# Nanobody mutations at the interface with a YbjN domain-containing protein

The target was a bacterial YbjN domain-containing protein.

Target sequence: MTISAKAFCLLAGLLFGLPAQAWEIGEFRNGMSRSEVQQALKTWNFDQTMPVGNDGLFAYDLPGNPTGRRFLFTFCNDKLVAFDQEIEPDFRHFVTIASNYSNLYGNPLKVIPYTSVVASGEKNLLAMFWRKGSDYLGLKYVLYANSEQLSMTVQVGNNCWQAPR

Starting nanobody, numbered sequentially along the chain: QVQLVESGGGLVQAGDSLRLSCAASGRDFYLDDMGWFRQAPGKERERVASINWRNGKTDYADSVKGRFTISRDNAKRTLYLQMNTLKPEDTAVYYCAADQYGKGLYWGQGTQVTVSS

This is the structural model for those sequences.
């Protein structure tokens, strides 16, 4: 069966014209520039925003703000490639999210149990990662001597660092 | 990989102040915790001060509370230790350390602080 020249061009255009599916959370999406992220952040009314090196932007609410948001945006060559958020540290939340991700996306690609002693004392961590299309989803629970953190990440492969696989 | 370079050490007299710097460079952006450790000759390396990268929460060893202040400049990826009211027992090599996301602690080469009485 011979494909016509017009059908071949349309098929080739379809293959080249469609972007790969990548992560989006609210109005933040893979590929945004730093300035686009900063503009989008204006409508969120975070208590503070601050740069983190040349490659990151941290937006957060201070203690006492009931929304309690803590967002980290990470860029590779001025393109947003990763988003990280803290959520309420609770073991039930951790298990529930991990179970939901496993049901939706299959077994985790990688599980990282980790212990160390940092300046604040003992640190114990469990991180889990899944693949969703072109995206890598991460879930990380950290137990410090006197506190705990739970965070969720989404990222795409990029030329600045190796995504967890 | 993150590289850590300390500077600002030296020989000072008791009661003096010093400010140490630790410049972080490299591709890995996800630093969980950074901090300062020190090691005096013949002693174990001990914790001095830490800062959580995400929320900026600080913690200090009891021996330095009220005299030392850890801070950072996020734009420059630089960690600081302001050491006030220095004592001879603060004499040590001071190390910057970073705990990278399950990869273990990464250490700088250290900077000597010597406090004479």
């Amino acid at each position: 069966m011979t494909i016509s020249a017009k059908a071949f061009c349309l098929l080739a255009g379809l293959l080249f014209g469609l972007p790969a599916q990548a992560w989006e959370i609210g109005e933040f999406r893979n590929g945004m520039s730093r300035s686009e992220v900063q503009q989008a952040l204006k409508t969120w009314n975070f208590d503070q925003t601050m740069p983190v090196g040349n490659d990151g932007l941290f937006a957060y609410d201070l203690p006492g703000n009931p929304t309690g948001r803590r967002f980290l945006f990470t860029f590779c060559n001025d393109k947003l490639v990763a988003f990280d958020q803290e959520i309420e540290p609770d073991f039930r939340h951790f298990v529930t999210i991990a179970s939901n991700y496993s049901n939706l996306y299959g077994n985790p690609l990688k599980v990282i149990p980790y212990t160390s002693v940092v300046a604040s004392g003992e640190k114990n961590l469990l991180a889990m990662f899944w693949r969703k299309g072109s995206d890598y989803l991460g879930l990380k629970y950290v137990l410090y001597a006197n506190s705990e953190q739970l965070s969720m990440t989404v990222q795409v492969g990029n030329n600045c660092w190796q995504a967890p696989r | 990989q993150v590289q850590l370079v300390e500077s600002g050490g030296g020989l000072v007299q008791a009661g003096d102040s010093l400010r140490l710097s630790c410049a972080a460079s490299g591709r890995d952006f996800y630093l969980d915790d950074m901090g300062w450790f020190r090691q005096a000759p013949g002693k174990e390396r001990e914790r001095v001060a830490s800062i959580n990268w995400r929320n900026g929460k600080t913690d200090y060893a009891d021996s330095v509370k009220g005299r030392f202040t850890i801070s950072r400049d996020n734009a420059k990826r630089t960690l600081y230790l302001q050491m006030n009211t220095l004592k001879p027992e603060d004499t040590a090599v001071y190390y910057c350390a970073a705990d990278q996301y399950g990869k273990g602690l990464y250490w700088g080469q250290g900077t000597q602080v010597t406090v004479s009485s």

All structures and outcomes below were computed, and none was measured in an experiment.

## 1. F29→L, D32→S, S50→R and D59→R

Against the starting nanobody, the mutant with F29→L, D32→S, S50→R and D59→R was predicted to lose heavily on binding. It could not be placed reliably on the target. Previously, D32 in CDR1 had formed salt bridges with target K123 and K140, while S50 and D59 in CDR2 had rested against target A119 and S120. Removing two acids and adding two arginines may have suited this lysine-bearing surface poorly. The starting nanobody remained the working design.

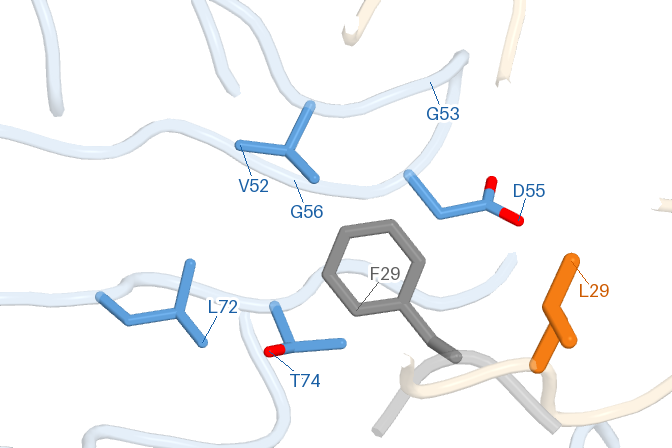
F29→L, overlaid on the earlier pose near target V52, D55 and T74, with the old side chain gray, the new one orange and target residues blue. The close-ups each come from a single predicted structure, whose polar contacts are dashed; only those that persist from model to model count as bonds in the text.

## 2. D32→Y

Modeling suggested that D32→Y in CDR1 greatly loosened binding relative to the working design. No dependable complex emerged. Tyrosine is bulky and neutral, so it probably could not replace the aspartate's charge pairing with target K123 and K140.

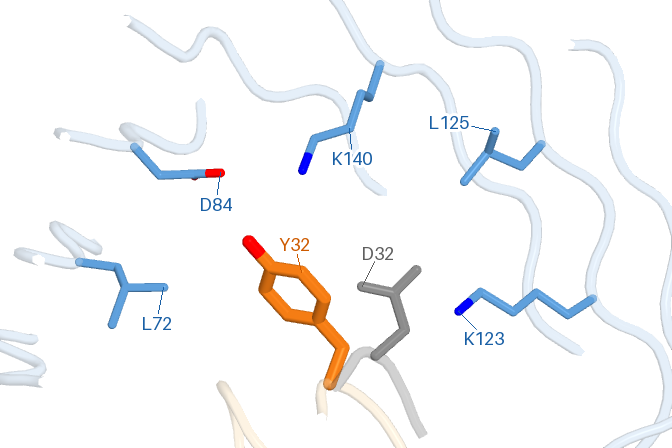
D32→Y near target D84, K123 and K140.

## 3. F29→S and S50→G

Swapped into the working design, F29→S and S50→G boosted predicted binding, and both were carried forward. In CDR1, F29 had lacked a steady partner, whereas S29 hydrogen-bonded to target R165 and, through its backbone, to target D55. In CDR2, G50 replaced simple contact with a backbone-to-backbone hydrogen bond to target A119, perhaps because glycine allowed a closer approach.

The pose also shifted, and binder D33 left target K123 and Y144 for the backbone of target A119 and S120. Neither mutation could be credited alone.

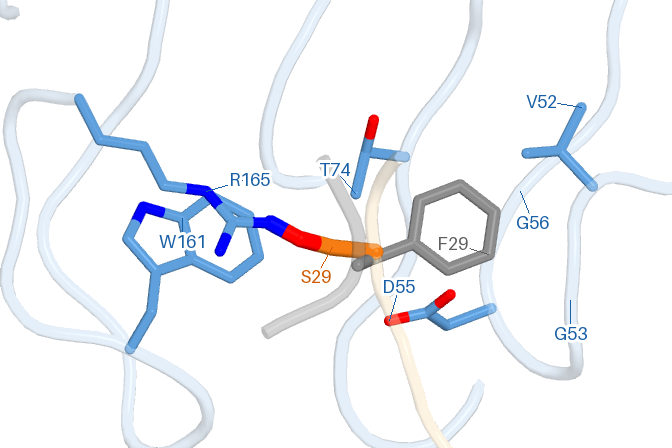
F29→S near target D55, T74 and R165.

## 4. D33→Y and D99→T

With D33→Y and D99→T, the binder's computed hold on the target was far weaker than the working design's, and its placement was uncertain. D33 in CDR1 had hydrogen-bonded to the target loop at A119 and S120. D99 in CDR3 had hydrogen-bonded to target Y114 and formed a salt bridge with target K123. Disrupting either network could have explained the loss.

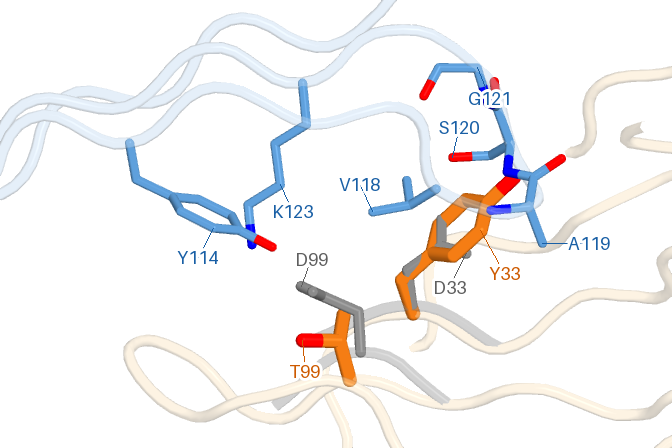
D33→Y and D99→T, overlaid on the earlier pose near target Y114, S120 and K123.

## 5. N52→L

Against the working design, N52→L in CDR2 was predicted to win on binding, and it was kept. Both side chains lay against target Y144, but nonpolar leucine plausibly suited the aromatic ring better than an amide did. Binder I51 gained a backbone hydrogen bond to target S120, while binder W53 and K57 lost their packing against target V52 and S147, respectively.

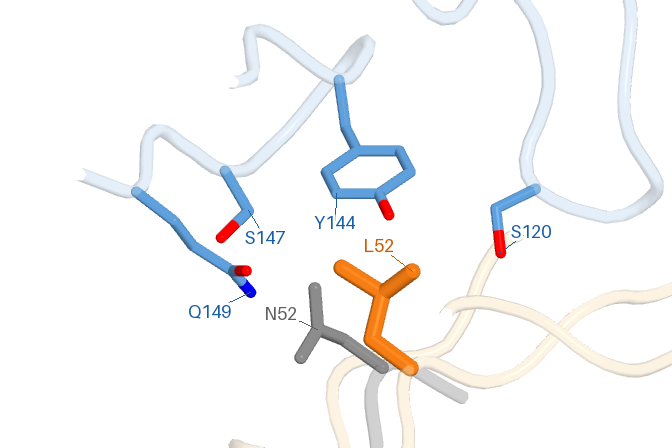
N52→L near target S120, Y144 and S147.

## 6. R27→Y

The modeled complex suggested that R27→Y in CDR1 sharply loosened binding relative to the working design. Arginine had lain against target D55 and C160, whereas tyrosine only grazed target V52. Binder D99 also lost its hydrogen bond to target Y114, so the cost may have arisen partly away from the mutated site.

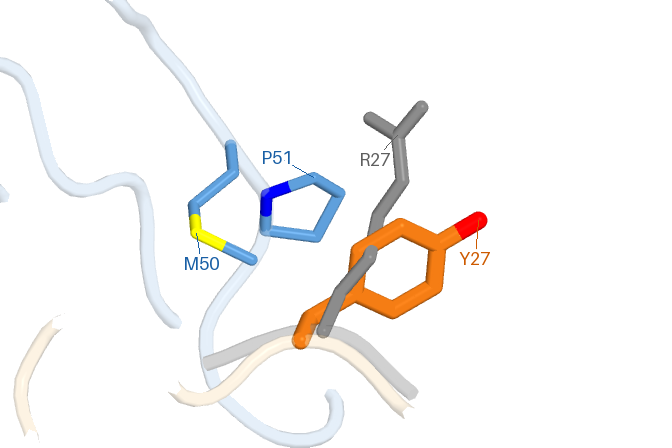
R27→Y near target M50 and P51, with the old binder overlaid on the new pose.

## 7. D28→Y, D33→E, G35→T and N55→D

Introduced into the working design, D28→Y, D33→E, G35→T and N55→D severely impaired predicted binding and left no reliable pose. In CDR1, D33 had hydrogen-bonded to target A119 and S120, and G35 had lightly touched that same alanine. Larger side chains may have crowded this target loop, although the other mutations could also have contributed.

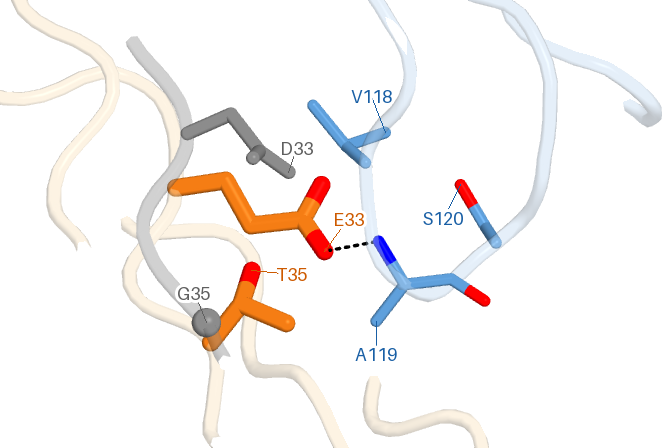
D33→E and G35→T near target V118, A119 and S120.

## 8. R54→N

In the R54→N mutant, the binder's predicted hold was weaker than the working design's. This CDR2 arginine had formed salt bridges with target D84 and E86. Asparagine kept the backbone hydrogen bond to target R70 and hydrogen-bonded to target E86 and Q149. In this background, neutral bonds apparently did not make up for the charged ones.

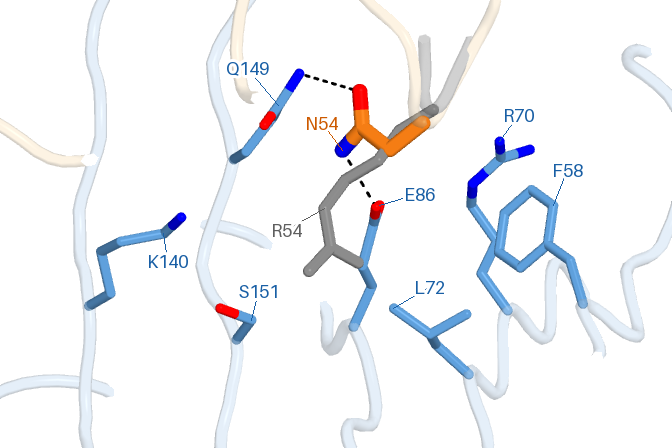
R54→N near target R70, E86 and Q149.

## 9. D33→N, N55→T, D99→E and G104→K

Against the working design, the combination of D33→N, N55→T, D99→E and G104→K was expected to lose on binding by a wide margin. In a shifted pose, binder N33 kept its bonds to target S120 but not to A119. Binder E99 retained the salt bridge to target K123, yet neither it nor binder K104 bonded to target Y114. Binder T55 had no steady partner, and binder D32 lost its salt bridge to target K123. Even conservative replacements may have upset the spacing of this polar network.

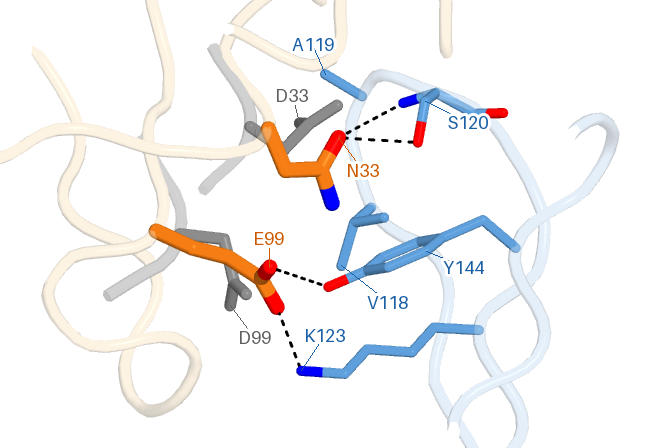
D33→N and D99→E near target S120, K123 and Y144, with the old binder overlaid on the new pose.

## 10. D33→V and D59→T

Modeling indicated that D33→V with D59→T greatly loosened binding relative to the working design. The mutant had no trustworthy placement. In CDR2, D59 had simply rested against target S120, whereas D33 in CDR1 had hydrogen-bonded to target A119 and S120. Valine's side chain cannot form such bonds, making it a plausible but unproven cause.

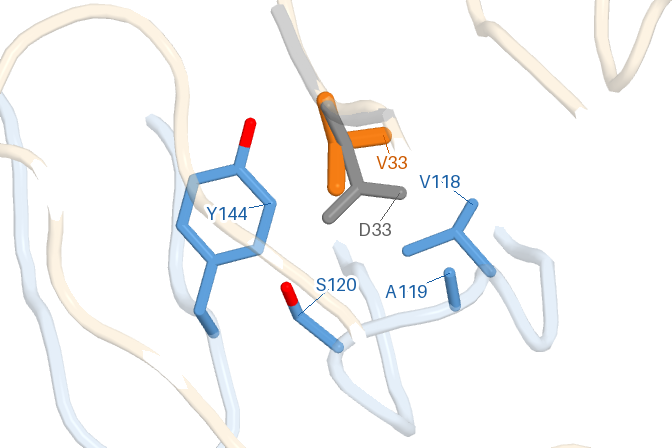
D33→V, overlaid on the earlier pose near target V118, A119 and S120.

## 11. S29→L and L52→T

Swapped into the working design, S29→L and L52→T impaired computed binding. In CDR1, leucine merely brushed target V52 and G53, much as serine had brushed target T74. In CDR2, threonine still met target Y144. Binder D33 and I51 each lost a hydrogen bond to target S120, suggesting poorer seating against that loop.

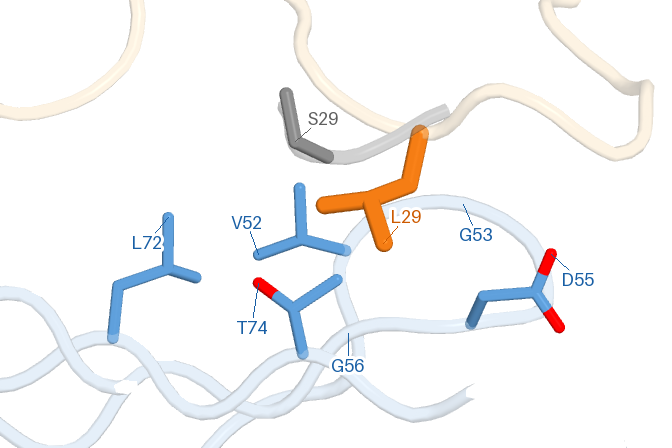
S29→L near target V52, G53 and T74, with the old binder overlaid on the new pose.

## 12. R27→S, Y30→G, N55→D and L105→N

With R27→S, Y30→G, N55→D and L105→N, the binder's modeled hold was weaker than the working design's. In CDR1, S27 scarcely reached target D55 and no longer met target C160. In CDR3, N105 only skimmed target V118, against which leucine had packed. Binder position 55 kept its hydrogen bond to target S147, and position 30 had no steady partner either way. Reduced packing was a possible explanation.

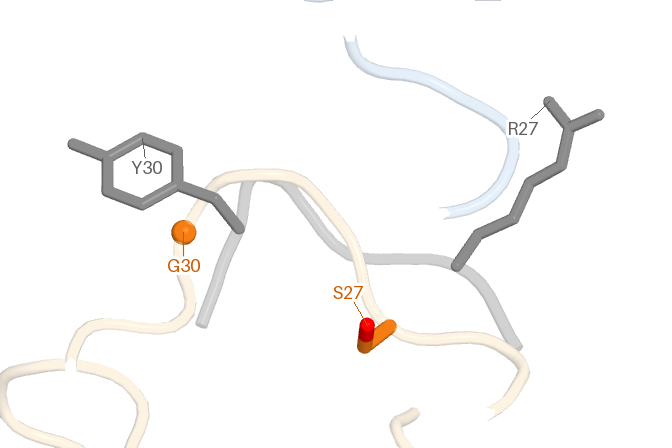
R27→S and Y30→G, with the old binder overlaid on the new pose and no target residue close enough to draw.

## 13. G35→Y and R54→P

Against the working design, G35→Y with R54→P was predicted to lose heavily on binding. No reliable complex was obtained. Proline in CDR2 could not reproduce arginine's salt bridges to target D84 and E86, and may have distorted the backbone that bonded to target R70. Tyrosine in CDR1 may also have been too large beside target A119.

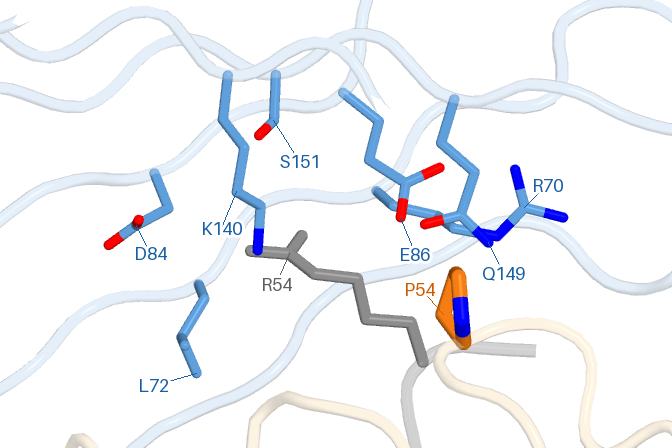
R54→P near target R70, D84 and E86.

## 14. D28→I and K57→H

The modeled complex suggested that D28→I and K57→H greatly loosened binding relative to the working design. In CDR1, isoleucine packed against target V52, where aspartate had only grazed target W161. In CDR2, histidine lost lysine's hydrogen bond to the backbone of target N146. Binder Y101 also left target L125, and these losses may have outweighed the new nonpolar contact.

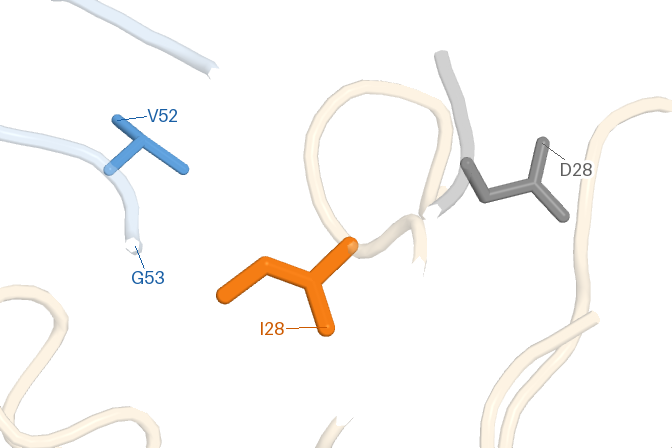
D28→I near target V52 and G53, with the old binder overlaid on the new pose.

## 15. D33→N, L52→N, N55→S and D99→E

Introduced into the working design, D33→N, L52→N, N55→S and D99→E severely impaired predicted binding, leaving the pose unresolved. The set reversed the favorable leucine mutation beside target Y144 and changed the binder's partner for target S147. It also replaced the aspartates bonded to target A119, S120, Y114 and K123, so several losses may have added up.

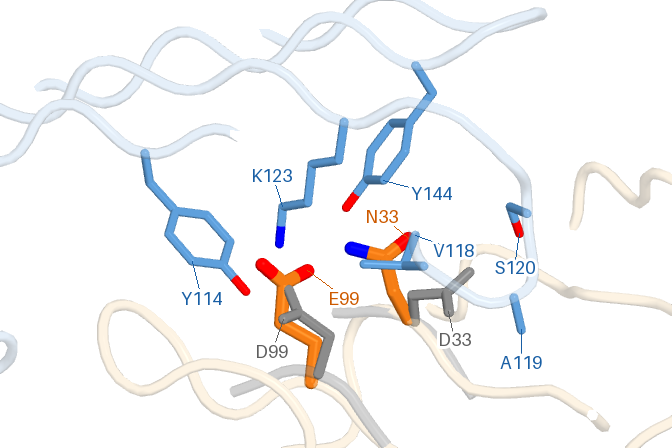
D33→N and D99→E, overlaid on the earlier pose near target Y114, S120 and K123.

## 16. S29→F

In the S29→F mutant, the binder's computed hold was about the same as the working design's, and serine was retained. Phenylalanine rested against target G53, replacing a faint contact with target T74. This tolerated CDR1 reversion suggested that S50→G had mattered more in mutant 3, although the background had since changed.

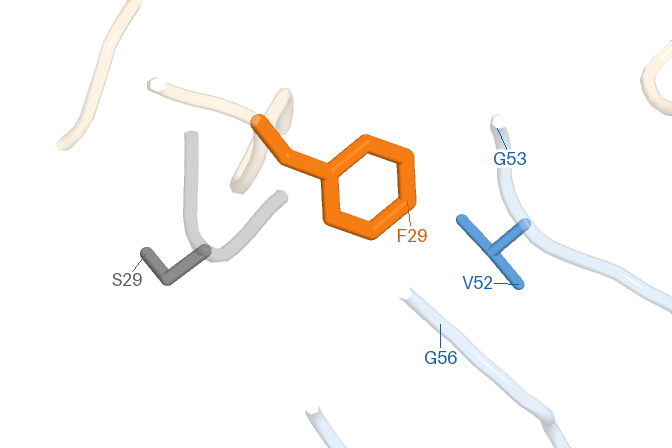
S29→F near target V52, G53 and G56, with the old binder overlaid on the new pose.

## 17. R27→Y, D28→N, Y101→F and K103→E

Against the working design, the combination of R27→Y, D28→N, Y101→F and K103→E was predicted to win on binding by a wide margin, and all four were carried forward. In CDR3, F101 kept tyrosine's contacts with target L125, F129 and K140 and added target I112, A127 and R165. Losing the hydroxyl may have let the ring settle into this largely nonpolar patch. Binder E103 had no steady partner.

In CDR1, Y27 lay against target G53, N28 made only glancing contacts, and S29 packed against target L72 and T74 and hydrogen-bonded to the latter. Binder R54 lost its salt bridges, which were evidently dispensable here. No single mutation could be credited, and the poor showing of R27→Y alone implied that its effect depended on context.

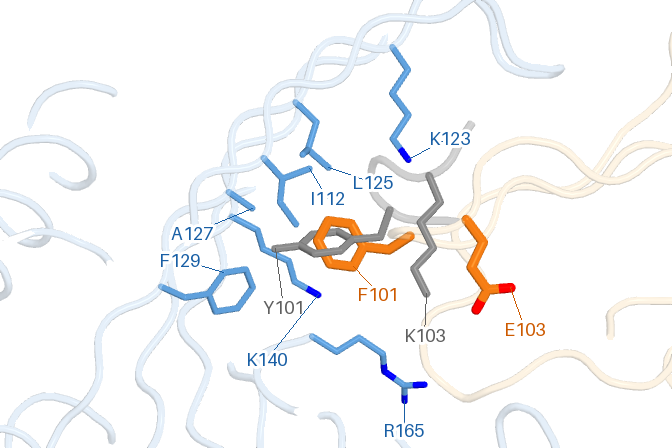
Y101→F and K103→E near target I112, L125, A127 and F129.

## 18. Y27→Q and S29→L

The modeled complex suggested that Y27→Q and S29→L sharply loosened binding relative to the updated working design. Both CDR1 residues now met target W161, but glutamine left target G53 and leucine lost serine's hydrogen bonds to target D55 and T74. Binder Y30 also lost its contacts with target D84 and R165. Restored salt bridges from binder D32 and R54 apparently did not offset this rearrangement.

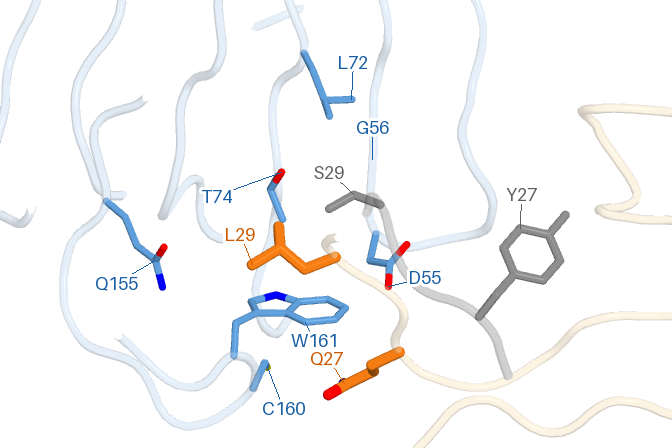
Y27→Q and S29→L near target D55, T74 and W161.

## The best design and what the predictions favored

Mutant 17 was the best design, with a confidently modeled interface and far better predicted binding than the start. It carried R27→Y, D28→N, F29→S, S50→G, N52→L, Y101→F and K103→E.

Final sequence: QVQLVESGGGLVQAGDSLRLSCAASGYNSYLDDMGWFRQAPGKERERVAGILWRNGKTDYADSVKGRFTISRDNAKRTLYLQMNTLKPEDTAVYYCAADQFGEGLYWGQGTQVTVSS

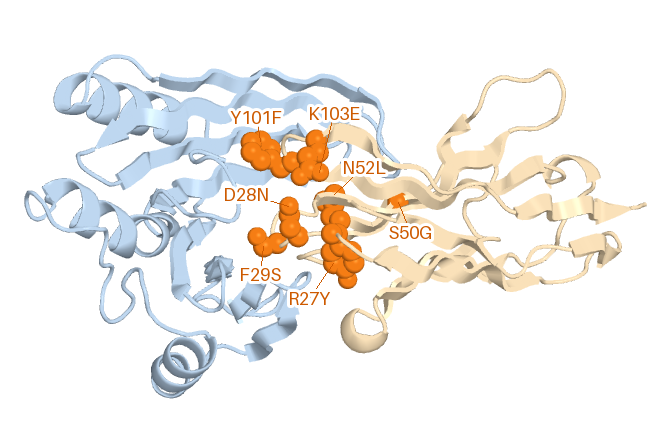
The final complex, with the target pale blue, the binder pale orange and side chains that differ from the start as orange spheres.

The predictions favored binder aspartates at positions 32 and 99, facing target K123, and at 33, bonded to target A119 and S120. Every mutant that replaced one fared far worse, even with glutamate or asparagine, although only D32 was changed alone. The target's V118–G121 loop was also cradled by binder F37, R47, G50 and L105, and mutants that added bulk at binder position 35 or 50 did poorly.

Nonpolar side chains were favored at binder position 52, against target Y144, and, as part of a combination, at 101, against target I112, L125, A127 and F129. In the final CDR1, Y27, S29 and Y30 engaged target G53, T74 and D84, respectively, though the preferences at 27 and 29 appeared to depend on context. Arginine was preferred to asparagine at binder position 54, but it ended up packed against target M50, F58 and L72 without salt bridges.

Overall, the predictions favored preserving the three aspartates and fitting nonpolar side chains to the target's nonpolar patches, while avoiding crowding around target A119 or trading established hydrogen bonds for peripheral packing.